# Mutating a minibinder against UvsY

The target was UvsY from Eurybiavirus.

Target sequence: MNLETLNDMWEKDSQLNDEKLDHDSLAIPKLHAKYLRLYNNFTTLRDQAELDVKRTYRDRWEYYTGKSEKPFPMKLIKTDVAIYLEADQEYQKSVLKAKYLNQMVESIKTILSAINNRSFHIKNAVEFAKFLKGYEI

Starting binder sequence: MSEEDREEYERLREEYQRLRKQLPPGARFRAIWSDPIENTVTVRLELPDGTVAGAFTFDLNEDDLLVKAAKATVELAKRYLESQ

Co-folded model of the target and the binder:
């Protein structure tokens, strides 16, 4: 699953049917469970990716300080090692993966917040439908 | 909804009921509730031929949304009747 697939799924799930608002209200716990499962799964993946960032940083530090099996071919002074680490492609890939997974987690968190508000919005829609039809409250 | 808001909502309901009797047969009000991405409701007056005579749009999270939507309904009816 990627951000595009998540957004497409939410666009479908978020629709309200003005004529079947009671059905939409009853579906709220199911929607919440669906996106909470995704939230928990991607939270685990993000946490793992963040640990992988730290591991990659150490592995590349060993490479640039001459402590790996095939070390960096140039001898670096201590202050230059940090410059090479921050620009390291393996390190940058690990950081980008963790950032992407965090974006997924934050997007799902926003969707869960919208689901929490959905019952309030349906309550207002029902009340105003009664206003328009002239039914007494 | 506050007691003041409920009183205003009921006053607007009475006024709307009087005005709606003066509209052409087949005219109706619609509330179009957008999906959660846009978070809006649009209140509009539809004429019997299907054309839209006017509309107001509100954020779903606005304070006093129901009172604002009720005021919009009354205002749309008044504007149409005054334009005849």
């Amino acid at each position: 699953m990627n951000l595009e697939t998540l957004n497409d799924m939410w666009e479908k799930d978020s629709q309200l049917n003005d004529e079947k608002l009671d059905h939409d209200s009853l579906a709220i716990p199911k929607l919440h469970a669906k996106y909470l499962r995704l939230y928990n799964n991607f939270t685990t993946l993000r946490d793992q990716a963040e640990l992988d960032v730290k591991r990659t940083y150490r592995d590349r530090w060993e490479y640039y300080t001459g402590k790996s099996e095939k070390p960096f071919p140039m001898k670096l002074i201590k202050t230059d090692v940090a410059i090479y680490l921050e620009a390291d492609q393996e390190y940058q890939k690990s950081v980008l993966k963790a950032k992407y997974l965090n974006q997924m987690v934050e997007s799902i968190k926003t969707i869960l917040s919208a689901i929490n508000n959905r019952s309030f919005h349906i309550k207002n829609a029902v009340e105003f439908a009664k206003f328009l039809k002239g039914y007494e409250i | 909804m506050s007691e003041e808001d409920r009183e205003e909502y009921e006053r607007l309901r009475e006024e709307y009921q009087r005005l709606r009797k003066q509209l052409p047969p087949g005219a109706r009000f619609r509330a179009i509730w957008s999906d959660p991405i846009e978070n809006t409701v649009t209140v509009r007056l539809e004429l019997p031929d299907g054309t839209v005579a006017g509309a107001f749009t509100f954020d779903l999270n606005e304070d006093d949304l129901l009172v604002k939507a009720a005021k919009a309904t009354v205002e749309l009816a008044k504007r149409y009747l005054e334009s005849q």

All structures and binding outcomes here were predicted by computation, and none was measured in an assay.

## Step 1: p.Tyr16Phe

Binder variant p.Tyr16Phe was annotated as affinity-preserving in the prediction. In helix 1, Tyr16 had rested against target Phe131 and Leu132 and hydrogen-bonded to the Leu132 backbone. Phenylalanine lost that bond but kept both nonpolar contacts, while binder Arg13 gained a salt bridge to target Glu127. The hydroxyl therefore seemed dispensable. The starting design remained the incumbent, the best design so far.

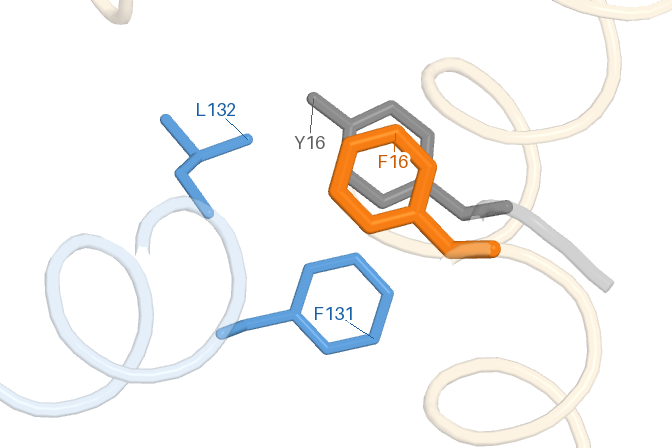
Binder p.Tyr16Phe beside target Phe131 and Leu132, with the old side chain in gray, the new one in orange and target residues in blue. Only one of the repeated predictions is pictured each time, with dashes for its possible hydrogen bonds; the text follows the consensus of the predictions, so the two can differ.

## Step 2: p.Arg13Met, p.Tyr16Arg, p.Ile37Phe, p.Leu66Phe

The annotation for p.Arg13Met, p.Tyr16Arg, p.Ile37Phe and p.Leu66Phe read: probably a far worse binder. In the incumbent, Arg13 and Tyr16 had both covered target Phe131, Leu66 in helix 2 had met target Asn124, Glu127 and Phe128, and loop residue Ile37 had only grazed target Glu11. The variant could not be placed reliably, so its contacts were unknown. Putting a charge at position 16, against nonpolar target side chains, was one plausible cause. The incumbent stayed.

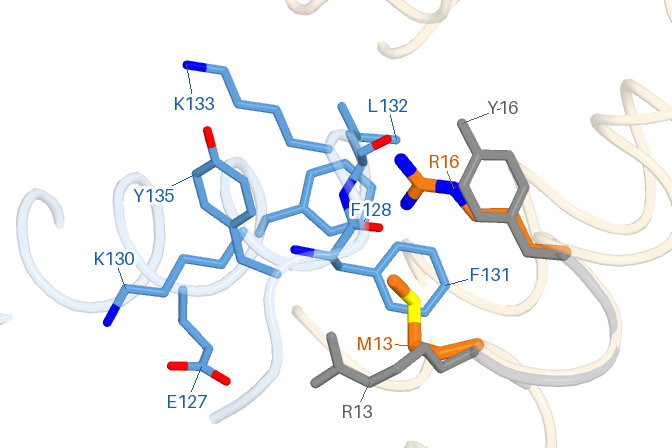
Mutations p.Tyr16Arg and p.Arg13Met near target Phe131, Leu132 and Tyr135, with the variant laid onto the earlier design's pose.

## Step 3: p.Tyr9His, p.Arg30Phe, p.Leu60Thr, p.Ala70Trp

Note: together, p.Tyr9His, p.Arg30Phe, p.Leu60Thr and p.Ala70Trp were expected to weaken the complex. Position 9 in helix 1 left target Glu127 and Phe131 for the terminal Glu136 and Ile137. The bulky Trp70 in helix 2 kept target Phe131 and also reached Ile137. Binder Thr60 still met target His121, and Phe30 made little contact. Binder Tyr16 and Asn61 both lost hydrogen bonds, so the new contacts at the target's tail may have been a poor exchange. None of the mutations was kept.

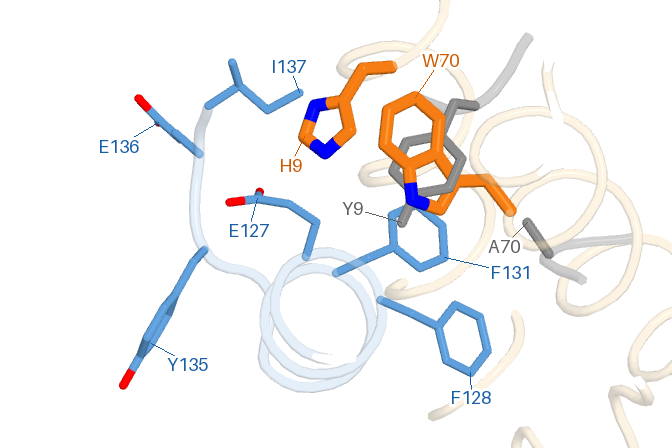
Mutations p.Tyr9His and p.Ala70Trp with target Glu127, Phe131, Glu136 and Ile137.

## Step 4: p.Arg20Lys

As modelled, p.Arg20Lys rendered the binder neither more nor less potent at binding the target. Lysine at this helix 1 position donated a hydrogen bond to the target Leu132 backbone, just as arginine had. Either long, basic side chain apparently served, and the incumbent kept arginine.

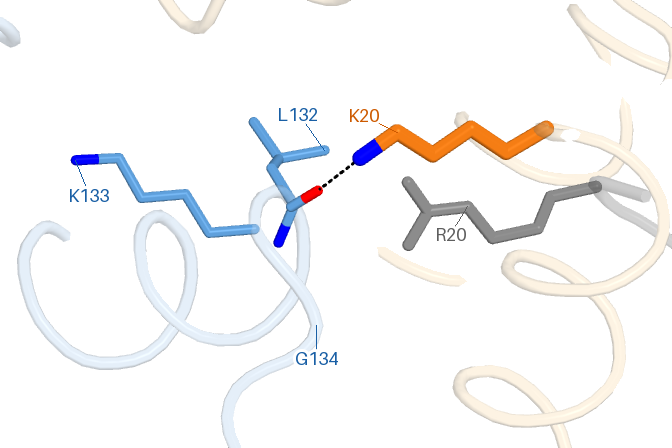
Mutation p.Arg20Lys beside target Leu132, Lys133 and Gly134.

## Step 5: p.Leu60Ala

Introduced into the binder, p.Leu60Ala gave a predicted affinity that was conserved. Shortening this loop residue removed its contact with target His121, and binder Tyr16 and Asn61 lost their hydrogen bonds. In return, binder Gln17 bonded to the target Phe131 backbone and binder Leu65 reached target Phe120. Gains and losses may have cancelled. The incumbent was unchanged.

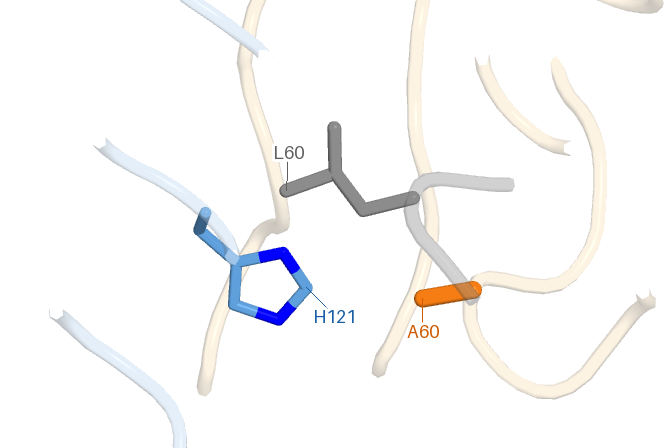
Mutation p.Leu60Ala beside target His121.

## Step 6: p.Tyr9Phe, p.Phe29Ile, p.Pro36Ala, p.Leu60Ala

Incorporating p.Tyr9Phe, p.Phe29Ile, p.Pro36Ala and p.Leu60Ala was predicted to boost affinity. Binder Phe9 gave up a hydrogen bond to the target Glu127 backbone and lay against target Phe131 and Ile137. Ile29 in strand 1 kept the contact with target Leu132, while Ala60 only brushed the target.

The backbone of loop residue Ala36 now bonded to target Trp10, and neighbouring binder Asp35 formed a salt bridge with target Arg118. Removing proline may have let the loop settle differently, although that mutation was not isolated. All four were carried forward in the new incumbent.

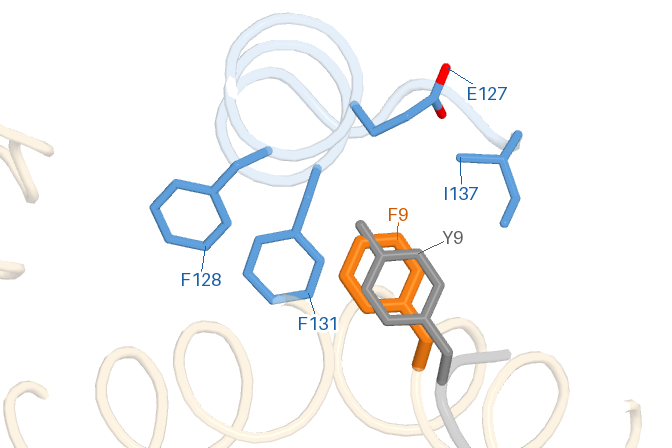
Mutation p.Tyr9Phe with target Glu127, Phe128, Phe131 and Ile137.

## Step 7: p.Asp35Leu

Variant p.Asp35Leu was annotated as strongly affinity-enhancing in the prediction. The loop aspartate had paired with target Arg118 and hydrogen-bonded to target His121. Leucine surrendered both polar interactions and nestled against target Leu16 and His121, while binder Ala36 added contact with target Glu11.

This patch seemed to prefer a nonpolar partner. A carboxylate must shed water to enter an interface, a cost that a salt bridge does not always repay, whereas burying leucine is generally favorable. The variant became the incumbent.

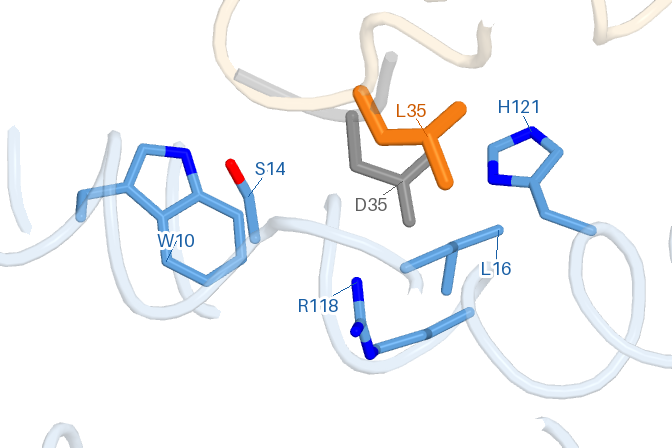
Mutation p.Asp35Leu among target Trp10, Leu16, Arg118 and His121.

## Step 8: p.Leu65Val

For p.Leu65Val, the annotation was: probably a much worse binder. Both residues at this helix 2 position only skimmed target Asn124, so direct contact did not explain the drop. Farther away, binder Trp33 lost target Leu16, and binder Ala36 lost target Trp10 and Glu11. Valine, shorter and less suited to helices, may have disturbed the binder's internal packing. Leucine was retained.

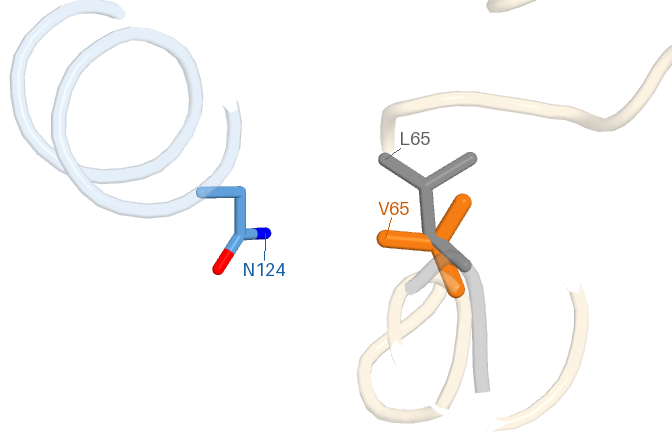
Mutation p.Leu65Val beside target Asn124.

## Step 9: p.Gln17Arg, p.Leu35Glu, p.Ala36Ile, p.Thr73Val

Note: the set p.Gln17Arg, p.Leu35Glu, p.Ala36Ile and p.Thr73Val was expected to weaken the complex greatly. Binder Glu35 lost leucine's packing and brought its negative charge near target Asp18, while Ile36 made no lasting contact. In the binder's helices, Arg17 bonded to the backbone of target Gly134 instead of Phe131, and Val73 touched target Phe128 and Leu132 as well as Phe131. Losses in the loop probably outweighed this wider packing. The incumbent stood.

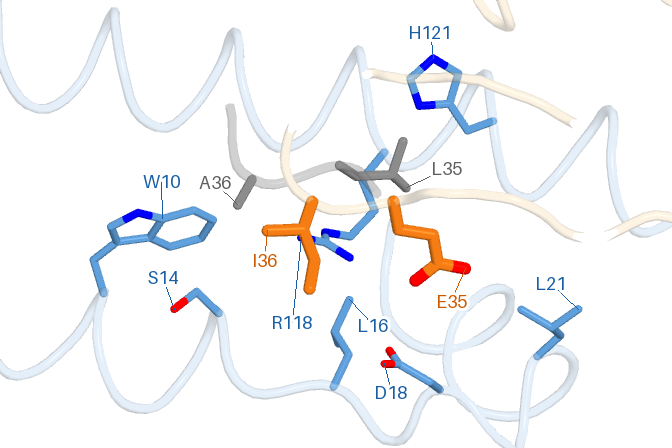
Mutations p.Leu35Glu and p.Ala36Ile with target Trp10, Leu16, Asp18 and His121.

## Step 10: p.Arg30Leu, p.Ala60Met, p.Asn61His, p.Ala70Ile

In the model, p.Arg30Leu, p.Ala60Met, p.Asn61His and p.Ala70Ile rendered the binder far less potent at binding. Binder Leu30 stayed off the interface, Met60 reached target His121, and Ile70 spread across target Phe128, Phe131 and Ile137. However, His61 lacked asparagine's hydrogen bond to target His121. Binder Leu12 and Gln17 also lost interactions with target Phe131, and binder Trp33 lost target Leu16. The larger side chains seemed to gain contacts at the expense of existing ones, and the set was dropped.

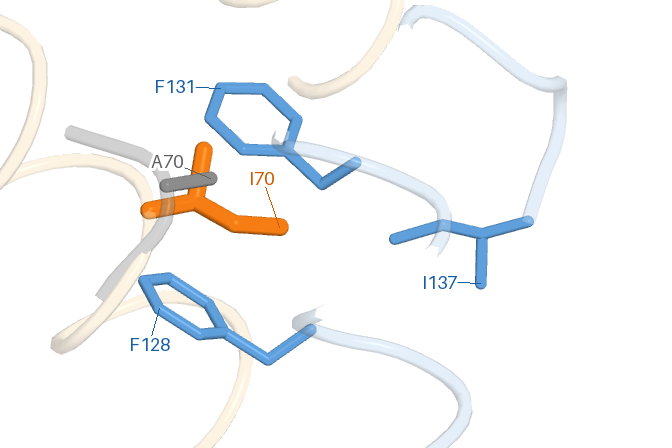
Mutation p.Ala70Ile with target Phe128, Phe131 and Ile137.

## Step 11: p.Gln17Glu, p.Arg20Gln, p.Arg30His, p.Ala70Lys

Introduced together, p.Gln17Glu, p.Arg20Gln, p.Arg30His and p.Ala70Lys left the computed affinity about the same. Binder positions 17 and 20 lost their hydrogen bonds to the target backbone at Phe131 through Lys133, and His30 only grazed target Leu132. Binder Lys70 lay against target Phe128 and Phe131, presumably through its hydrocarbon stem. Either the lost bonds were worth little or the new interactions offset them. The incumbent was kept.

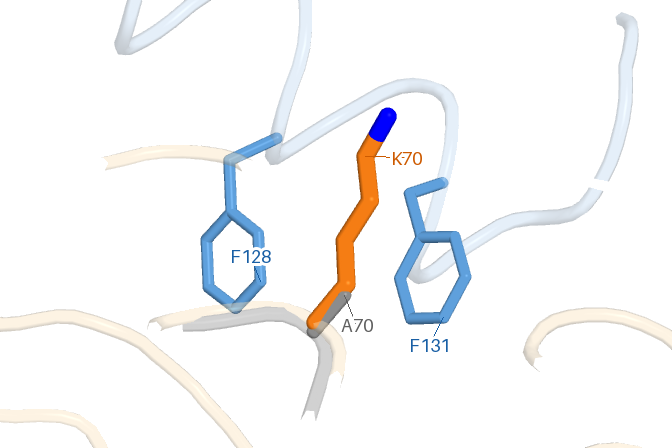
Mutation p.Ala70Lys beside target Phe128 and Phe131.

## Step 12: p.Asn39Ala

Incorporating p.Asn39Ala was predicted to leave affinity essentially unaltered. In strand 2, alanine sat against target His121, which asparagine had scarcely reached. Binder Arg30 gained a salt bridge to target Asp18, while binder Ala36 lost contact with target Glu11. The amide at position 39 appeared unnecessary, but the mutation was not carried forward.

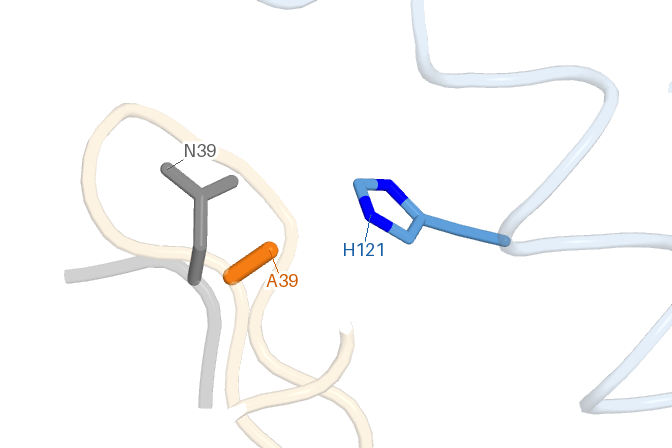
Mutation p.Asn39Ala beside target His121.

## Step 13: p.Phe9Tyr, p.Arg20Ser, p.Leu65Ile, p.Ala69Val

The variant carrying p.Phe9Tyr, p.Arg20Ser, p.Leu65Ile and p.Ala69Val was annotated as sharply lowering predicted affinity. Binder Tyr9 still met target Phe131, Val69 still met target Phe128, and Ile65 remained marginal. The short Ser20 lost arginine's bonds to the target backbone. As in step 8, binder Trp33 lost target Leu16 and Ala36 lost its bond to target Trp10. This hinted that a beta-branched residue at position 65 fitted poorly, though the other mutations could have contributed. The incumbent held.

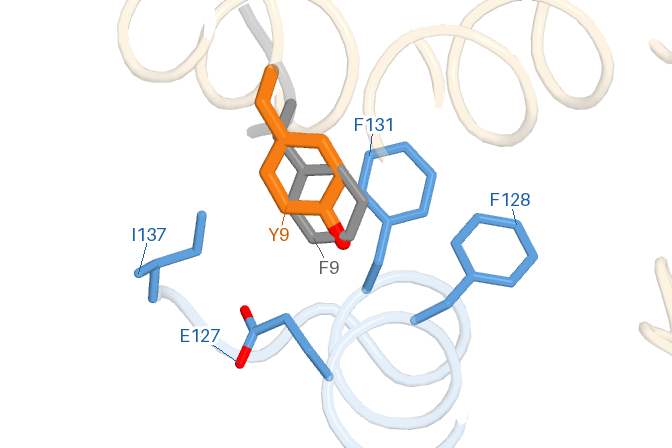
Mutation p.Phe9Tyr with target Glu127, Phe128, Phe131 and Ile137.

## Step 14: p.Leu35Glu

The annotation for p.Leu35Glu alone read: probably a far worse binder. Glutamate still touched target Leu16 but no longer His121. Binder Trp33 lost target Leu16, and Ala36 lost its hold on target Trp10 and Glu11. This isolated one mutation from step 9 and supported the inference from step 7 that an acidic side chain suited this site much less than leucine. Leu35 stayed.

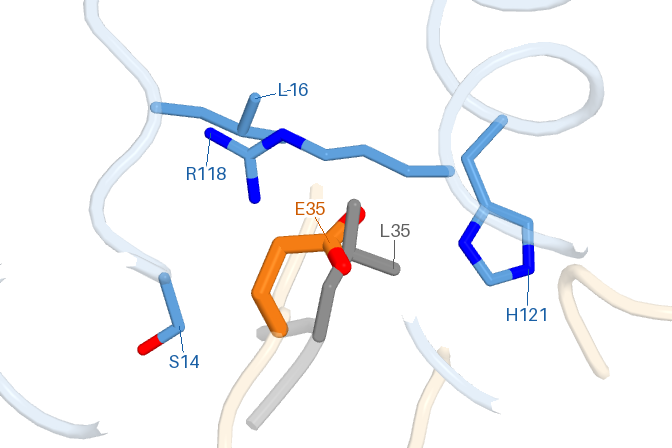
Mutation p.Leu35Glu among target Ser14, Leu16, Arg118 and His121.

## Step 15: p.Asn61Arg

Note: p.Asn61Arg was expected to weaken the complex severely. The loop asparagine had hydrogen-bonded to target His121, whereas arginine hardly met it, and binder Ala36 lost target Glu11. The same bond had vanished without penalty in step 5, so arginine's length or charge may also have mattered. The incumbent kept Asn61.

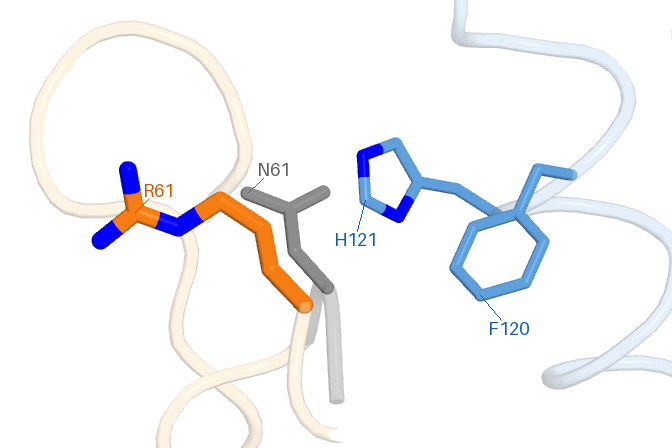
Mutation p.Asn61Arg beside target Phe120 and His121.

## Step 16: p.Phe9Trp, p.Arg13Trp, p.Leu35Ser, p.Leu66Thr

By prediction, p.Phe9Trp, p.Arg13Trp, p.Leu35Ser and p.Leu66Thr rendered the binder much less potent at binding. Both tryptophans kept target Phe131 and extended along the target's tail. Binder Ser35 turned from target Leu16 and His121 to Trp10, while Thr66 lost target Glu127 and Phe128. Added aromatic surface in helix 1 apparently could not make up for replacing two interface leucines with small polar residues. Nothing was carried forward.

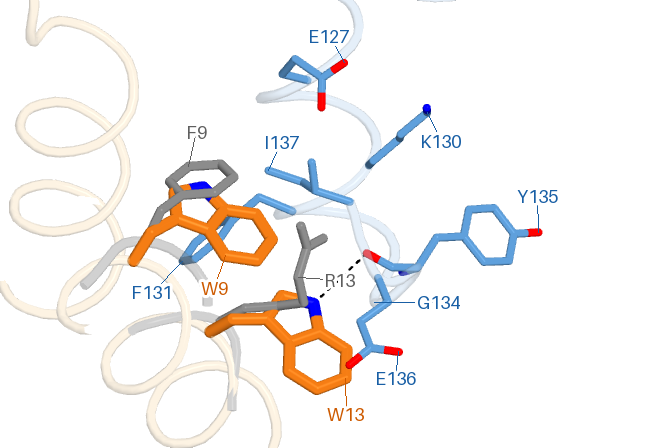
Mutations p.Arg13Trp and p.Phe9Trp with target Phe131, Gly134, Tyr135 and Ile137.

## Step 17: p.Gln17Arg, p.Leu35Glu, p.Ala36Ile, p.Ala60Tyr

Introduced into the binder, p.Gln17Arg, p.Leu35Glu, p.Ala36Ile and p.Ala60Tyr gave a modelled affinity that was heavily compromised. Binder Arg17 again bonded to the target Gly134 backbone, and Tyr60 leaned on target His121. Neither Glu35 nor Ile36 kept a stable contact with the target. Given step 14, losing Leu35 was a likely contributor. The incumbent remained.

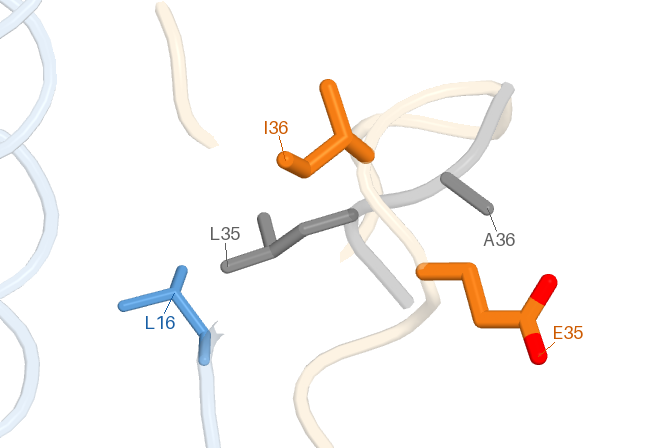
Mutations p.Leu35Glu and p.Ala36Ile near target Leu16, with the old binder laid onto the new pose.

## Step 18: p.Ala36Pro, p.Leu66Phe, p.Ala69Val, p.Ala70Ile

Incorporating p.Ala36Pro, p.Leu66Phe, p.Ala69Val and p.Ala70Ile was predicted to reduce affinity steeply. Binder Pro36 touched target Trp10 and Ala114 but lacked the backbone hydrogen bond. In helix 2, Phe66 and Val69 still met target Phe128, and Ile70 still met target Phe131. Yet binder Leu12, Leu35 and Val43 lost target Phe131, Leu16 and Phe128 respectively, and binder Glu10 approached the like-charged target Glu136. The added bulk may have shifted the target out of its seat. The set was not kept.

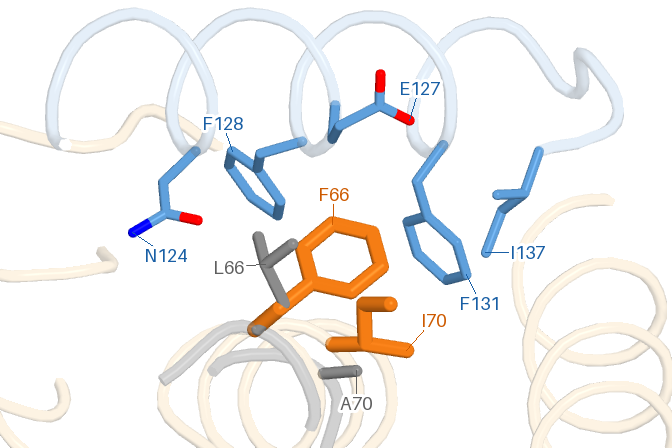
Mutations p.Leu66Phe and p.Ala70Ile with target Glu127, Phe128, Phe131 and Ile137.

## The resulting design

The best design overall was the incumbent from step 7, predicted to bind far better than the start. It carried p.Tyr9Phe, p.Phe29Ile, p.Asp35Leu, p.Pro36Ala and p.Leu60Ala.

Final binder sequence: MSEEDREEFERLREEYQRLRKQLPPGARIRAIWSLAIENTVTVRLELPDGTVAGAFTFDANEDDLLVKAAKATVELAKRYLESQ

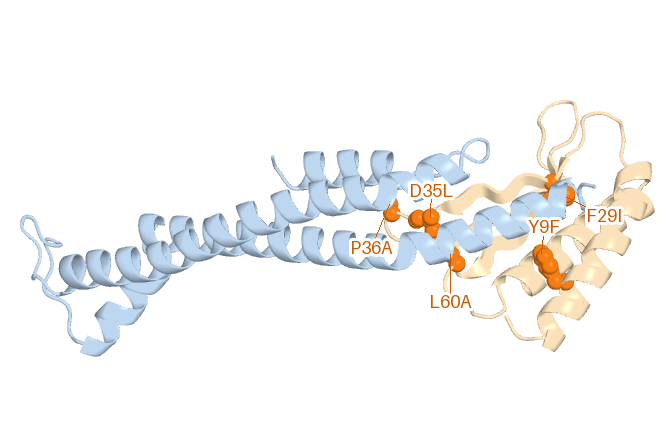
The whole final complex, with the target in pale blue, the binder in pale orange and side chains that differ from the start as orange spheres.

## What the predictions favored

The predictions favored a largely nonpolar cradle for target Phe128, Phe131 and Leu132. Binder Phe9, Leu12, Arg13, Tyr16, Ala70 and Thr73 surrounded target Phe131. Binder Ala31, Val43, Leu66 and Ala69 held target Phe128, while Tyr16 and Ile29 covered target Leu132.

The clearest preference was for leucine at binder position 35, against target Leu16 and His121, even at the price of a salt bridge. Around it, the favored binder had an aromatic Trp33 reaching target Leu16, a small Ala36 with its backbone bonded to target Trp10, and a short, neutral Asn61 bonded to target His121. Binder Leu65 mattered despite little target contact. There was more latitude at binder positions 17, 20 and 39, and position 16 accepted phenylalanine.

The predictions disfavored an acid at binder position 35, arginine at 61 and valine at 65, each supported by a single mutation. Less certainly, because the evidence came from combinations, they disfavored replacing Leu66 or crowding positions 69 and 70 with branched or aromatic side chains, although a flexible lysine was tolerated at 70. Extra contacts with the target's tail did not rescue designs that gave up the central packing.